Interviewer: The target is an S1-like domain-containing protein from the PVC group, possibly a single domain of it: MCKKEIIRLDAKVEGVISESVFRAVLANGHKLVAFAGRENKERACPIRLGDTIQVRMSPYDMSMGQIVWDSEIEANT

The starting nanobody, numbered sequentially like the target, is: QVQLVESGGGLVQAGDSLRLACAASGITFKNYVWGWFRQAPGKEREYIARILNFVDPPYYADSVKGRYTISRDNAKNTAYLQMNSLKPEDTANYYCAAIGIEDYDPDGDDFAYWGQGTQVTVSS

Structure prediction before any mutation:
Amino acid sequence: MCKKEIIRLDAKVEGVISESVFRAVLANGHKLVAFAGRENKERACPIRLGDTIQVRMSPYDMSMGQIVWDSEIEANT
Amino acid sequence: QVQLVESGGGLVQAGDSLRLACAASGITFKNYVWGWFRQAPGKEREYIARILNFVDPPYYADSVKGRYTISRDNAKNTAYLQMNSLKPEDTANYYCAAIGIEDYDPDGDDFAYWGQGTQVTVSS
Repeated sequence: MCKKEIIRLDAKVEGVISESVFRAVLANGHKLVAFAGRENKERACPIRLGDTIQVRMSPYDMSMGQIVWDSEIEANT
Repeated sequence: QVQLVESGGGLVQAGDSLRLACAASGITFKNYVWGWFRQAPGKEREYIARILNFVDPPYYADSVKGRYTISRDNAKNTAYLQMNSLKPEDTANYYCAAIGIEDYDPDGDDFAYWGQGTQVTVSS
């Protein structure tokens, strides 16, 4: 279906599940699970409670988001 | 070596309930995503429900929201799909799928492991 309709939003980390998986919340209070992909697992190690992260997610399932990093996104802008 | 086996499909009447199960073997990754899909004849496969094995809540497509409930039993490596108030429009092959969270991609919704499907037929 609309597999290419991906949105990117800032979220604040509310909990740490593992070194690469976190509970997070959007500015509007919507809660989600944020995760780092395999290639970015090491980049997620310094993420701590209270940090702001950017996630990419489907608008049809906003309960999960893949963490992306600002330098990668800004380089493409 | 990961295998998913669906069970619980069959022929039922409109308004009936049915419970599907998906038993997994060979999973070696700790955090993973269960998905349920369905495909009616001549239609594209529909992503209908998802549950993580490690946190809540689940996700449901609008077409089944309020009628279907996905759940899991981690001790048995099994996911379930409870389907209530079934309609003829729910007739389809139902597939379970799984993927480790680190390999999940929101872009594609591509899962790494799939069952062979179980047929659910709802008559008037």

Designer: All the structures and binding effects here are computed, not measured.

Interviewer: How does I101F, in the binder's CDR3, affect predicted affinity?

Designer: It decreases sharply. Ile101 rests against the target's Phe35, on a strand, but with phenylalanine no reliable complex emerges. The space probably suits a compact side chain better than a ring.

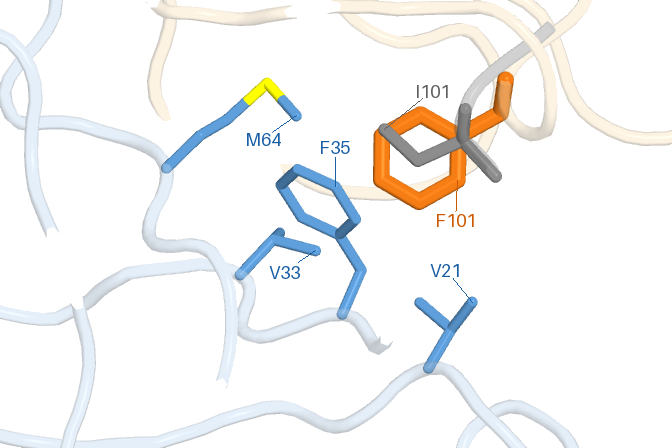
I101F near target Val21, Val33, Phe35 and Met64, with the old side chain gray, the new one orange and target residues blue. These views use one predicted model apiece and draw its polar contacts as dashes; the text goes by what most predictions agree on, which may be fewer bonds.

Interviewer: What happens when F54R+Y59K is introduced into CDR2?

Designer: Predicted affinity falls. Phe54 covers the target's Ile17, Val21 and Val33, whereas arginine only grazes Ile17. Lys59 stays against target Asp61, as the tyrosine does. Putting a charge on that hydrophobic patch is the likely cost, though the mutations aren't tested separately.

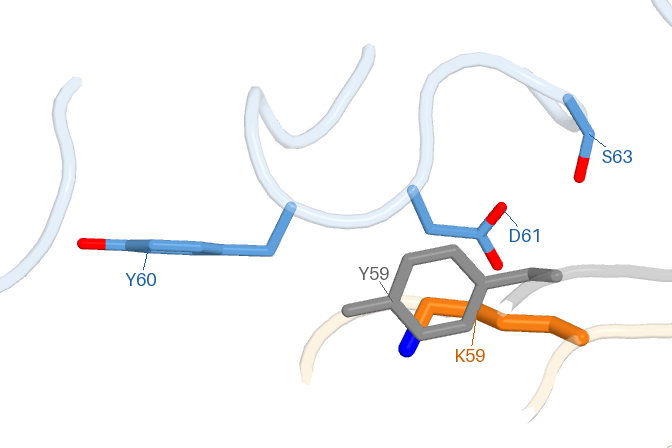
Y59K with target Tyr60, Asp61 and Ser63.

Interviewer: How does I101V+D107Y, in CDR3, alter the interaction?

Designer: The modelled interaction is diminished. Val101 still meets target Phe35. Tyr107 gives up the aspartate's salt bridge to target Arg56 and contact with Ile6, instead lying along Lys4, Glu5 and Arg56 through Ser58 and hydrogen bonding to the target's backbone. Binder Pro106 loses target Gln66. A longer list of contacts need not mean a better fit.

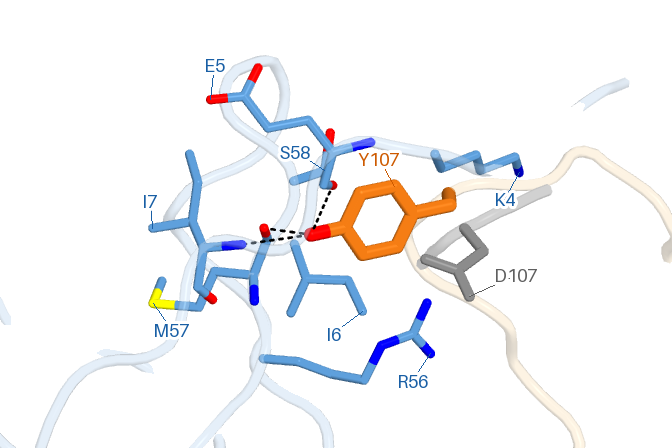
D107Y with target Lys4 through Ile7 and Arg56 through Ser58.

Interviewer: What would you anticipate from I101H+D103N?

Designer: A steep predicted decline, with no dependable binding arrangement. Histidine puts a polar ring where Ile101 meets target Phe35, and asparagine removes the charge that pairs Asp103 with target Arg38. Either could contribute.

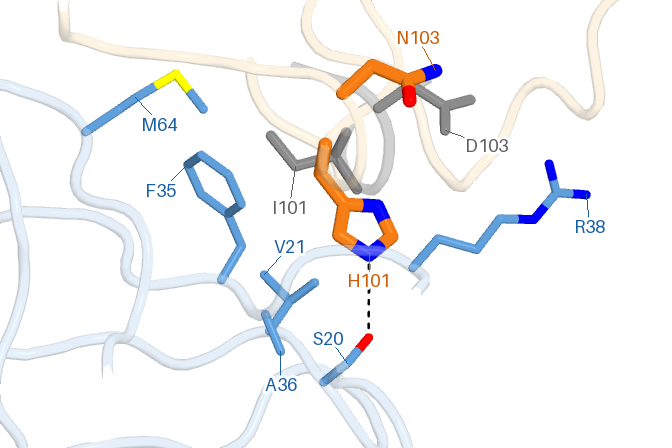
I101H+D103N with target residues including Phe35 and Arg38.

Interviewer: Does N31D+G108P reduce binding?

Designer: No, predicted binding holds. Asn31 in CDR1 only brushes target Ser18 and Val21, and aspartate makes no lasting contact. Position 108 in CDR3 makes none either way. Binder Asp107 loses target Ile6 and its salt bridge to Arg56, so that bridge may be worth little. The parent sequence stays.

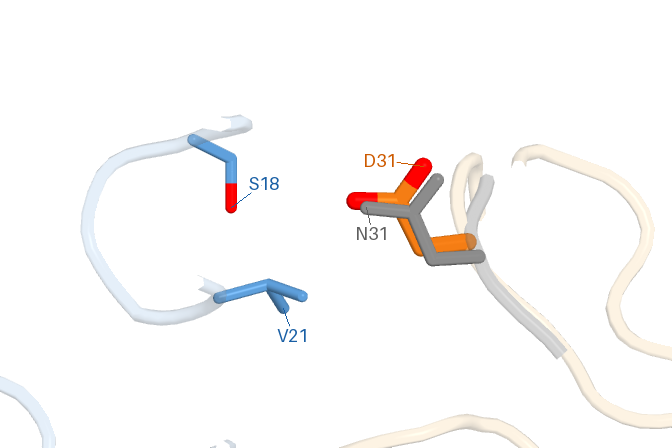
N31D with target Ser18 and Val21.

Interviewer: Evaluate Y104K+D105W, in CDR3.

Designer: Predicted affinity decreases. Lys104 still reaches target Phe35 and Met64, but a charged chain is probably a poor substitute for a ring there. Trp105 trades a salt bridge to target Arg56 for contact with Arg56 and Gln66. Nearby, binder Pro106 loses target Phe35, and Asp107 loses Ile6 and Arg56, so the cost may be spread along the loop.

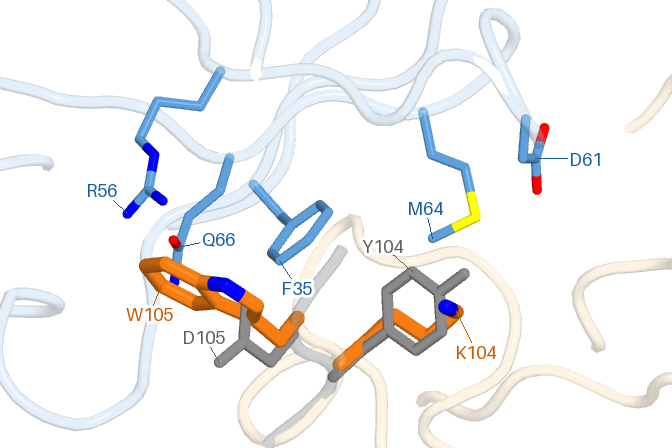
Y104K+D105W with target Phe35, Arg56, Asp61, Met64 and Gln66.

Interviewer: What happens to affinity with F54M+Y59R?

Designer: It is predicted to fall. Met54 keeps target Ile17 but misses Val21 and Val33. Arg59 lies against target Asp61 without forming a salt bridge. New hydrogen bonds, from binder Asn31 to target Ser18 and binder Asp107 to target Ser58, don't compensate. Position 54 may need a ring's breadth as well as hydrophobicity, though Arg59 could share the blame.

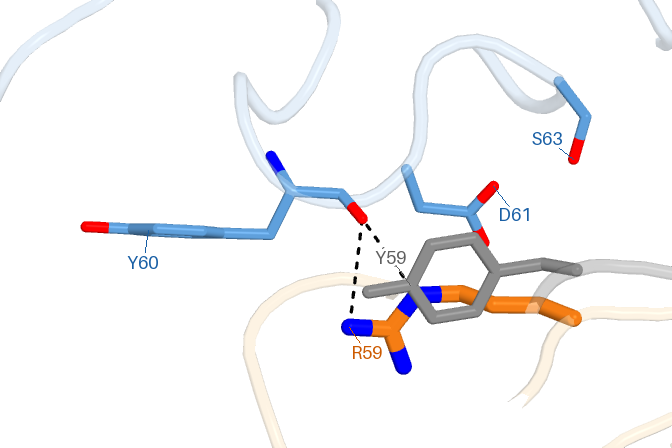
Y59R with target Tyr60, Asp61 and Ser63.

Interviewer: How does D107A alter the interaction?

Designer: The predicted interaction is enhanced, and this mutant becomes the parent sequence. Alanine keeps the contact with target Ile6 and drops the salt bridge to Arg56. Binder Asp105 already pairs with that arginine, so another carboxylate may add little while being costly to strip of water beside an isoleucine.

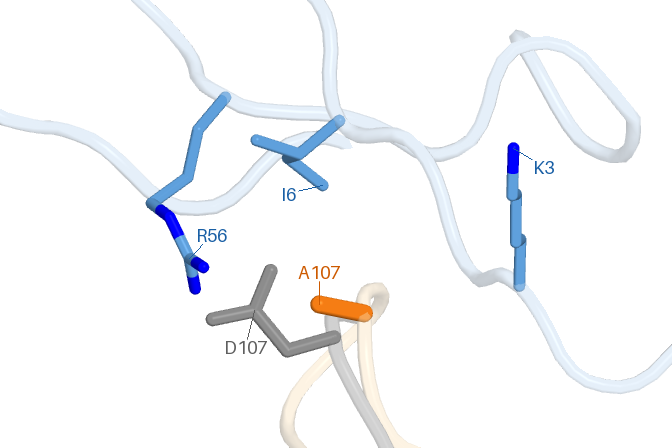
D107A with target Lys3, Ile6 and Arg56.

Interviewer: What outcome would you expect from R50F+F54V, in CDR2?

Designer: A large predicted decline. Phe50 still touches target Met64, but cannot reproduce the arginine's salt bridge to Asp61 or hydrogen bond to Ser63. Val54 loses target Val21 and hardly reaches Ile17. A polar anchor and a hydrophobic one go together, so I can't apportion the loss.

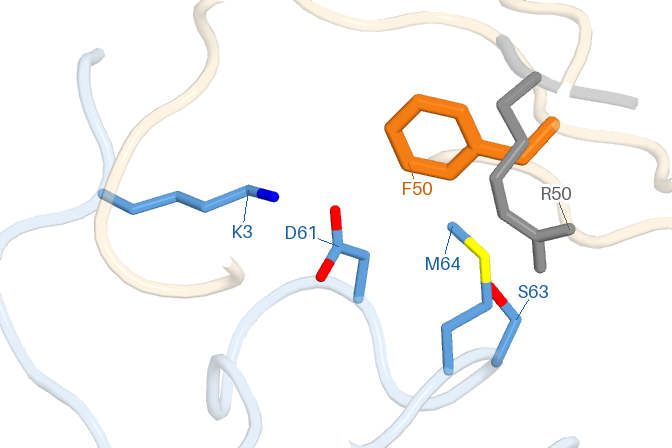
R50F with target Lys3, Asp61, Ser63 and Met64.

Interviewer: Does L52A+A107D reduce binding?

Designer: Yes, the prediction is weaker binding. Leu52 in CDR2 lies across target Val33 and Met64, while alanine just skims Met64. Asp107 regains target Arg56 but loses Ile6, and binder Asp109 loses the salt bridge it has with target Lys4 in the current parent sequence. Since this also undoes a favorable mutation, leucine's share is uncertain.

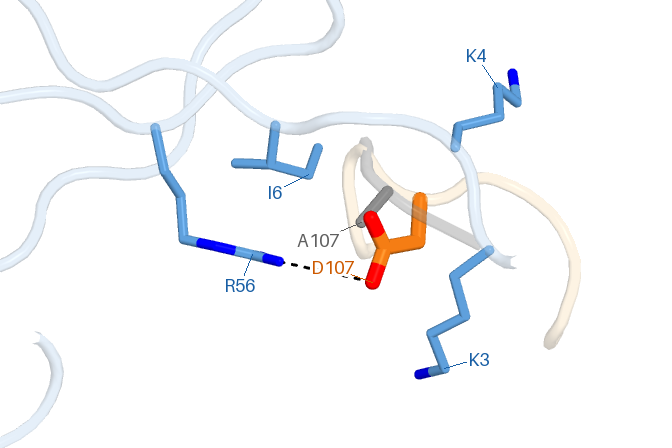
A107D with target Lys3, Lys4, Ile6 and Arg56.

Interviewer: What is the effect of N31L+D105F?

Designer: There is no discernible effect on predicted affinity, so neither is kept. Leu31 gains target Val21, and Phe105 leans on target Arg56 in place of the salt bridge. Binder Phe54 picks up target Val33, while Val55 loses target Ile17 and Asp109 loses target Lys4. Gains and losses may cancel, but the charge at 105 seems replaceable.

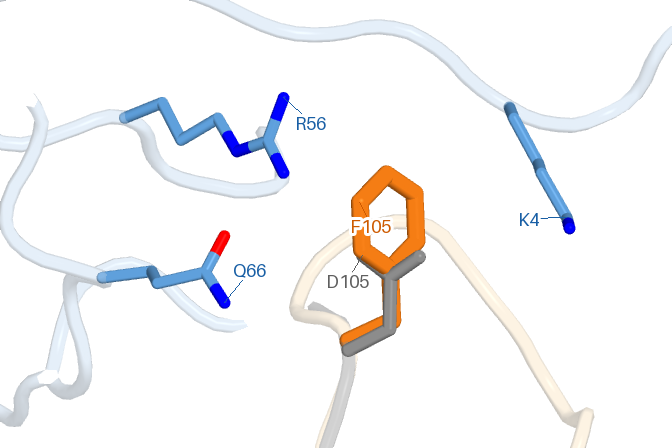
D105F with target Lys4, Arg56 and Gln66.

Interviewer: What happens when Y59R+I101W is introduced?

Designer: Predicted affinity falls steeply, and no credible complex forms. In the parent sequence, Tyr59 touches target Tyr60 and Asp61 and hydrogen bonds to Tyr60's backbone, while Ile101 meets target Phe35. An earlier mutant with Arg59 still docks, whereas every ring tried at 101 accompanies a lost pose, so I suspect the tryptophan.

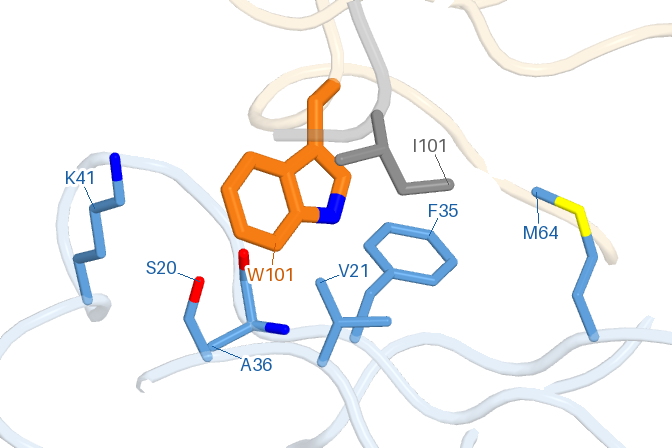
I101W with target residues including Val21, Phe35 and Met64.

Interviewer: How does Y104R+D109W, in CDR3, alter the interaction?

Designer: It is greatly diminished in the prediction. Arg104 remains against target Phe35 and Met64, and Trp109 swaps the salt bridge to target Lys4 for contact with Met1 and Lys4. The contacts alone don't explain so large a drop. Still, both mutants with a positive charge at 104 fare worse, consistent with a nonpolar site that prefers tyrosine.

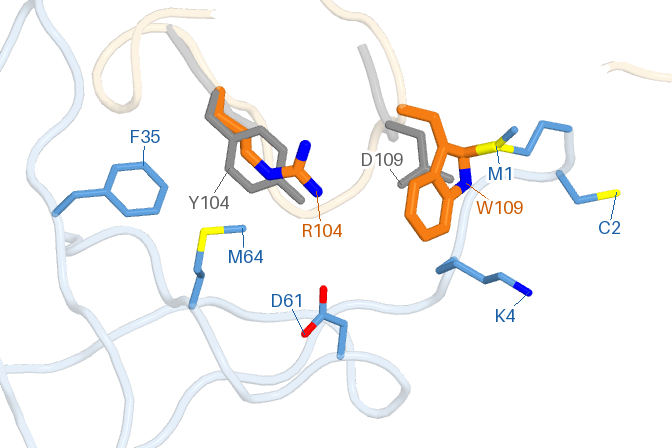
Y104R+D109W with target residues including Met1, Lys4, Phe35 and Met64.

Interviewer: What would you anticipate from N31Q+P57N?

Designer: A predicted improvement, and both mutations join the parent sequence. Gln31 lightly touches target Ile17 as well as Ser18. Asn57 in CDR2 brushes target Ser63, where proline has no stable contact, and binder Val55 loses target Ile17. Such faint changes don't account for the gain, and neither mutation can be credited alone.

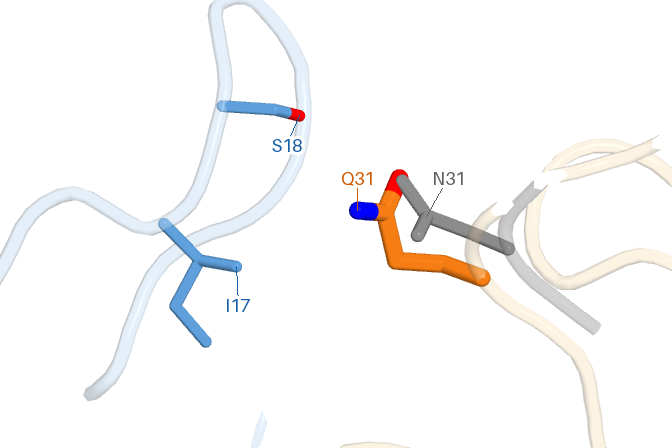
N31Q with target Ile17 and Ser18.

Interviewer: Does V33G, in the binder's CDR1, reduce binding?

Designer: Yes, it is predicted to. The binder's Val33 only grazes target Met64, and glycine loses even that. Binder Pro106 shifts from target Phe35 to Arg56, and a new hydrogen bond from binder Tyr47 to target Asp61 doesn't make up the difference. The valine may be supporting the surrounding loops.

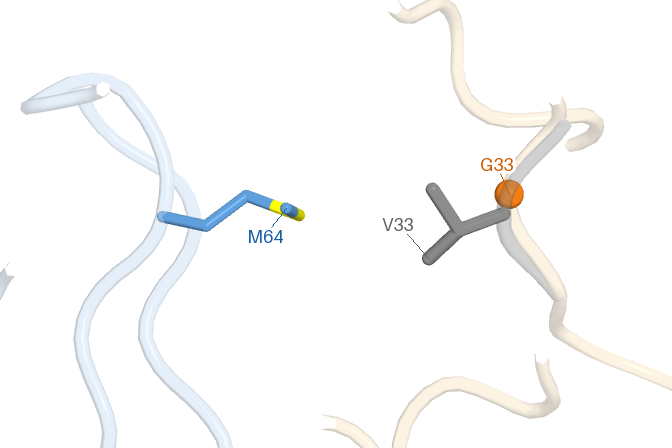
V33G with target Met64.

Interviewer: Evaluate L52F+A107D.

Designer: Predicted affinity decreases. Phe52 touches target Val33 and Met64 just as leucine does, and Asp107 keeps target Ile6 while restoring the bridge to Arg56. Nothing obvious is lost, but the result agrees with the earlier preference for alanine at 107. It leaves open whether phenylalanine itself does harm.

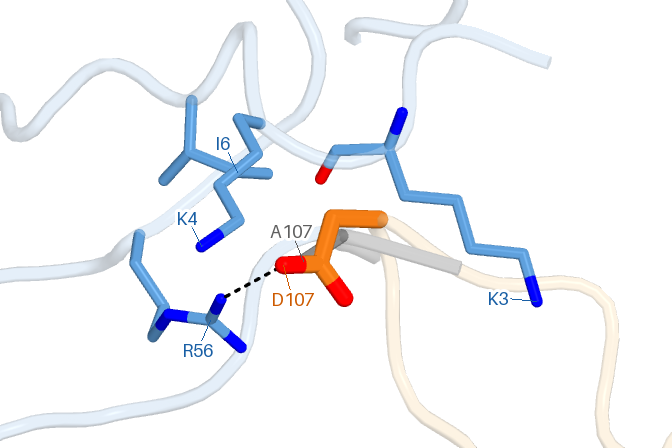
A107D with target Lys3, Lys4, Ile6 and Arg56.

Interviewer: What happens to affinity with Y59W+G100A?

Designer: It is predicted to rise, and both are kept. Trp59 stays against target Asp61 and hydrogen bonds to Tyr60's backbone, where the parent sequence's tyrosine simply rests on both residues. Position 100 makes no steady target contact as glycine or alanine, though alanine could stiffen CDR3 just before Ile101. Either mutation could supply the gain.

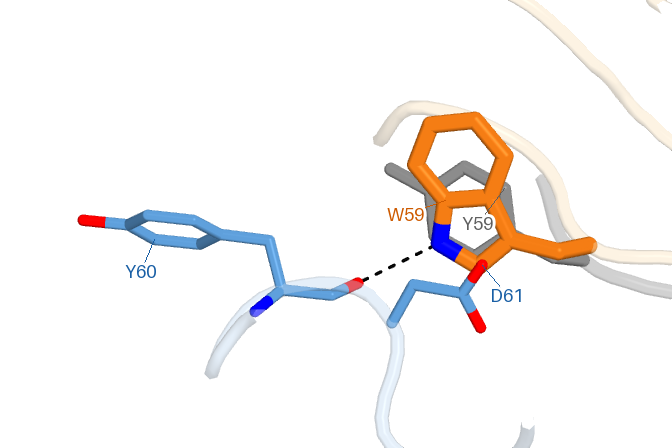
Y59W with target Tyr60 and Asp61.

Interviewer: Which design is best overall?

Designer: That last mutant, carrying N31Q+P57N+Y59W+G100A+D107A. It has a confidently modelled interface, with Gln31 now hydrogen bonding to target Ser18, and is predicted to bind far better than the starting nanobody.

Its sequence is: QVQLVESGGGLVQAGDSLRLACAASGITFKQYVWGWFRQAPGKEREYIARILNFVDNPWYADSVKGRYTISRDNAKNTAYLQMNSLKPEDTANYYCAAIAIEDYDPAGDDFAYWGQGTQVTVSS

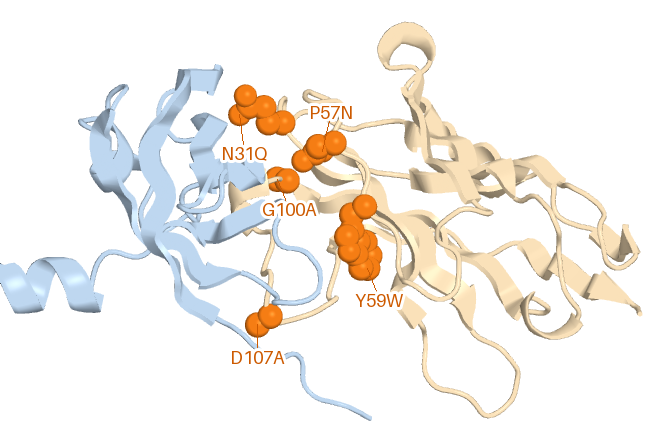
The final complex, with the target pale blue, the binder pale orange and the side chains that differ from the start as orange spheres.

Interviewer: What does this target want from a binder?

Designer: The predictions favor close-fitting hydrophobic cover for its strands. On the binder, that means compact Ile101 with Tyr104 and Pro106 around target Phe35, Leu52 across target Val33 and Met64, and aromatic Phe54 over target Ile17 and Val21. The binder's own Val33 is worth keeping, probably as support.

Around that core, the favored design pairs binder Arg50 with target Asp61, Glu102 with target Arg38 and Lys41, and Asp103 with target Arg38. Asp105 pairs with target Arg56 but looks more negotiable. Beside target Ile6, the predictions prefer a small, neutral residue at 107. Gln31, Asn57, Trp59 and Ala100 are favored too, though only as the pairs in which they appear.

They argue most clearly against rings at 101, aspartate at 107 and glycine at binder position 33. With less certainty, since other mutations come along, they disfavor positive charges at 54, 59 or 104, smaller side chains at 52 or 54, and replacing Arg50.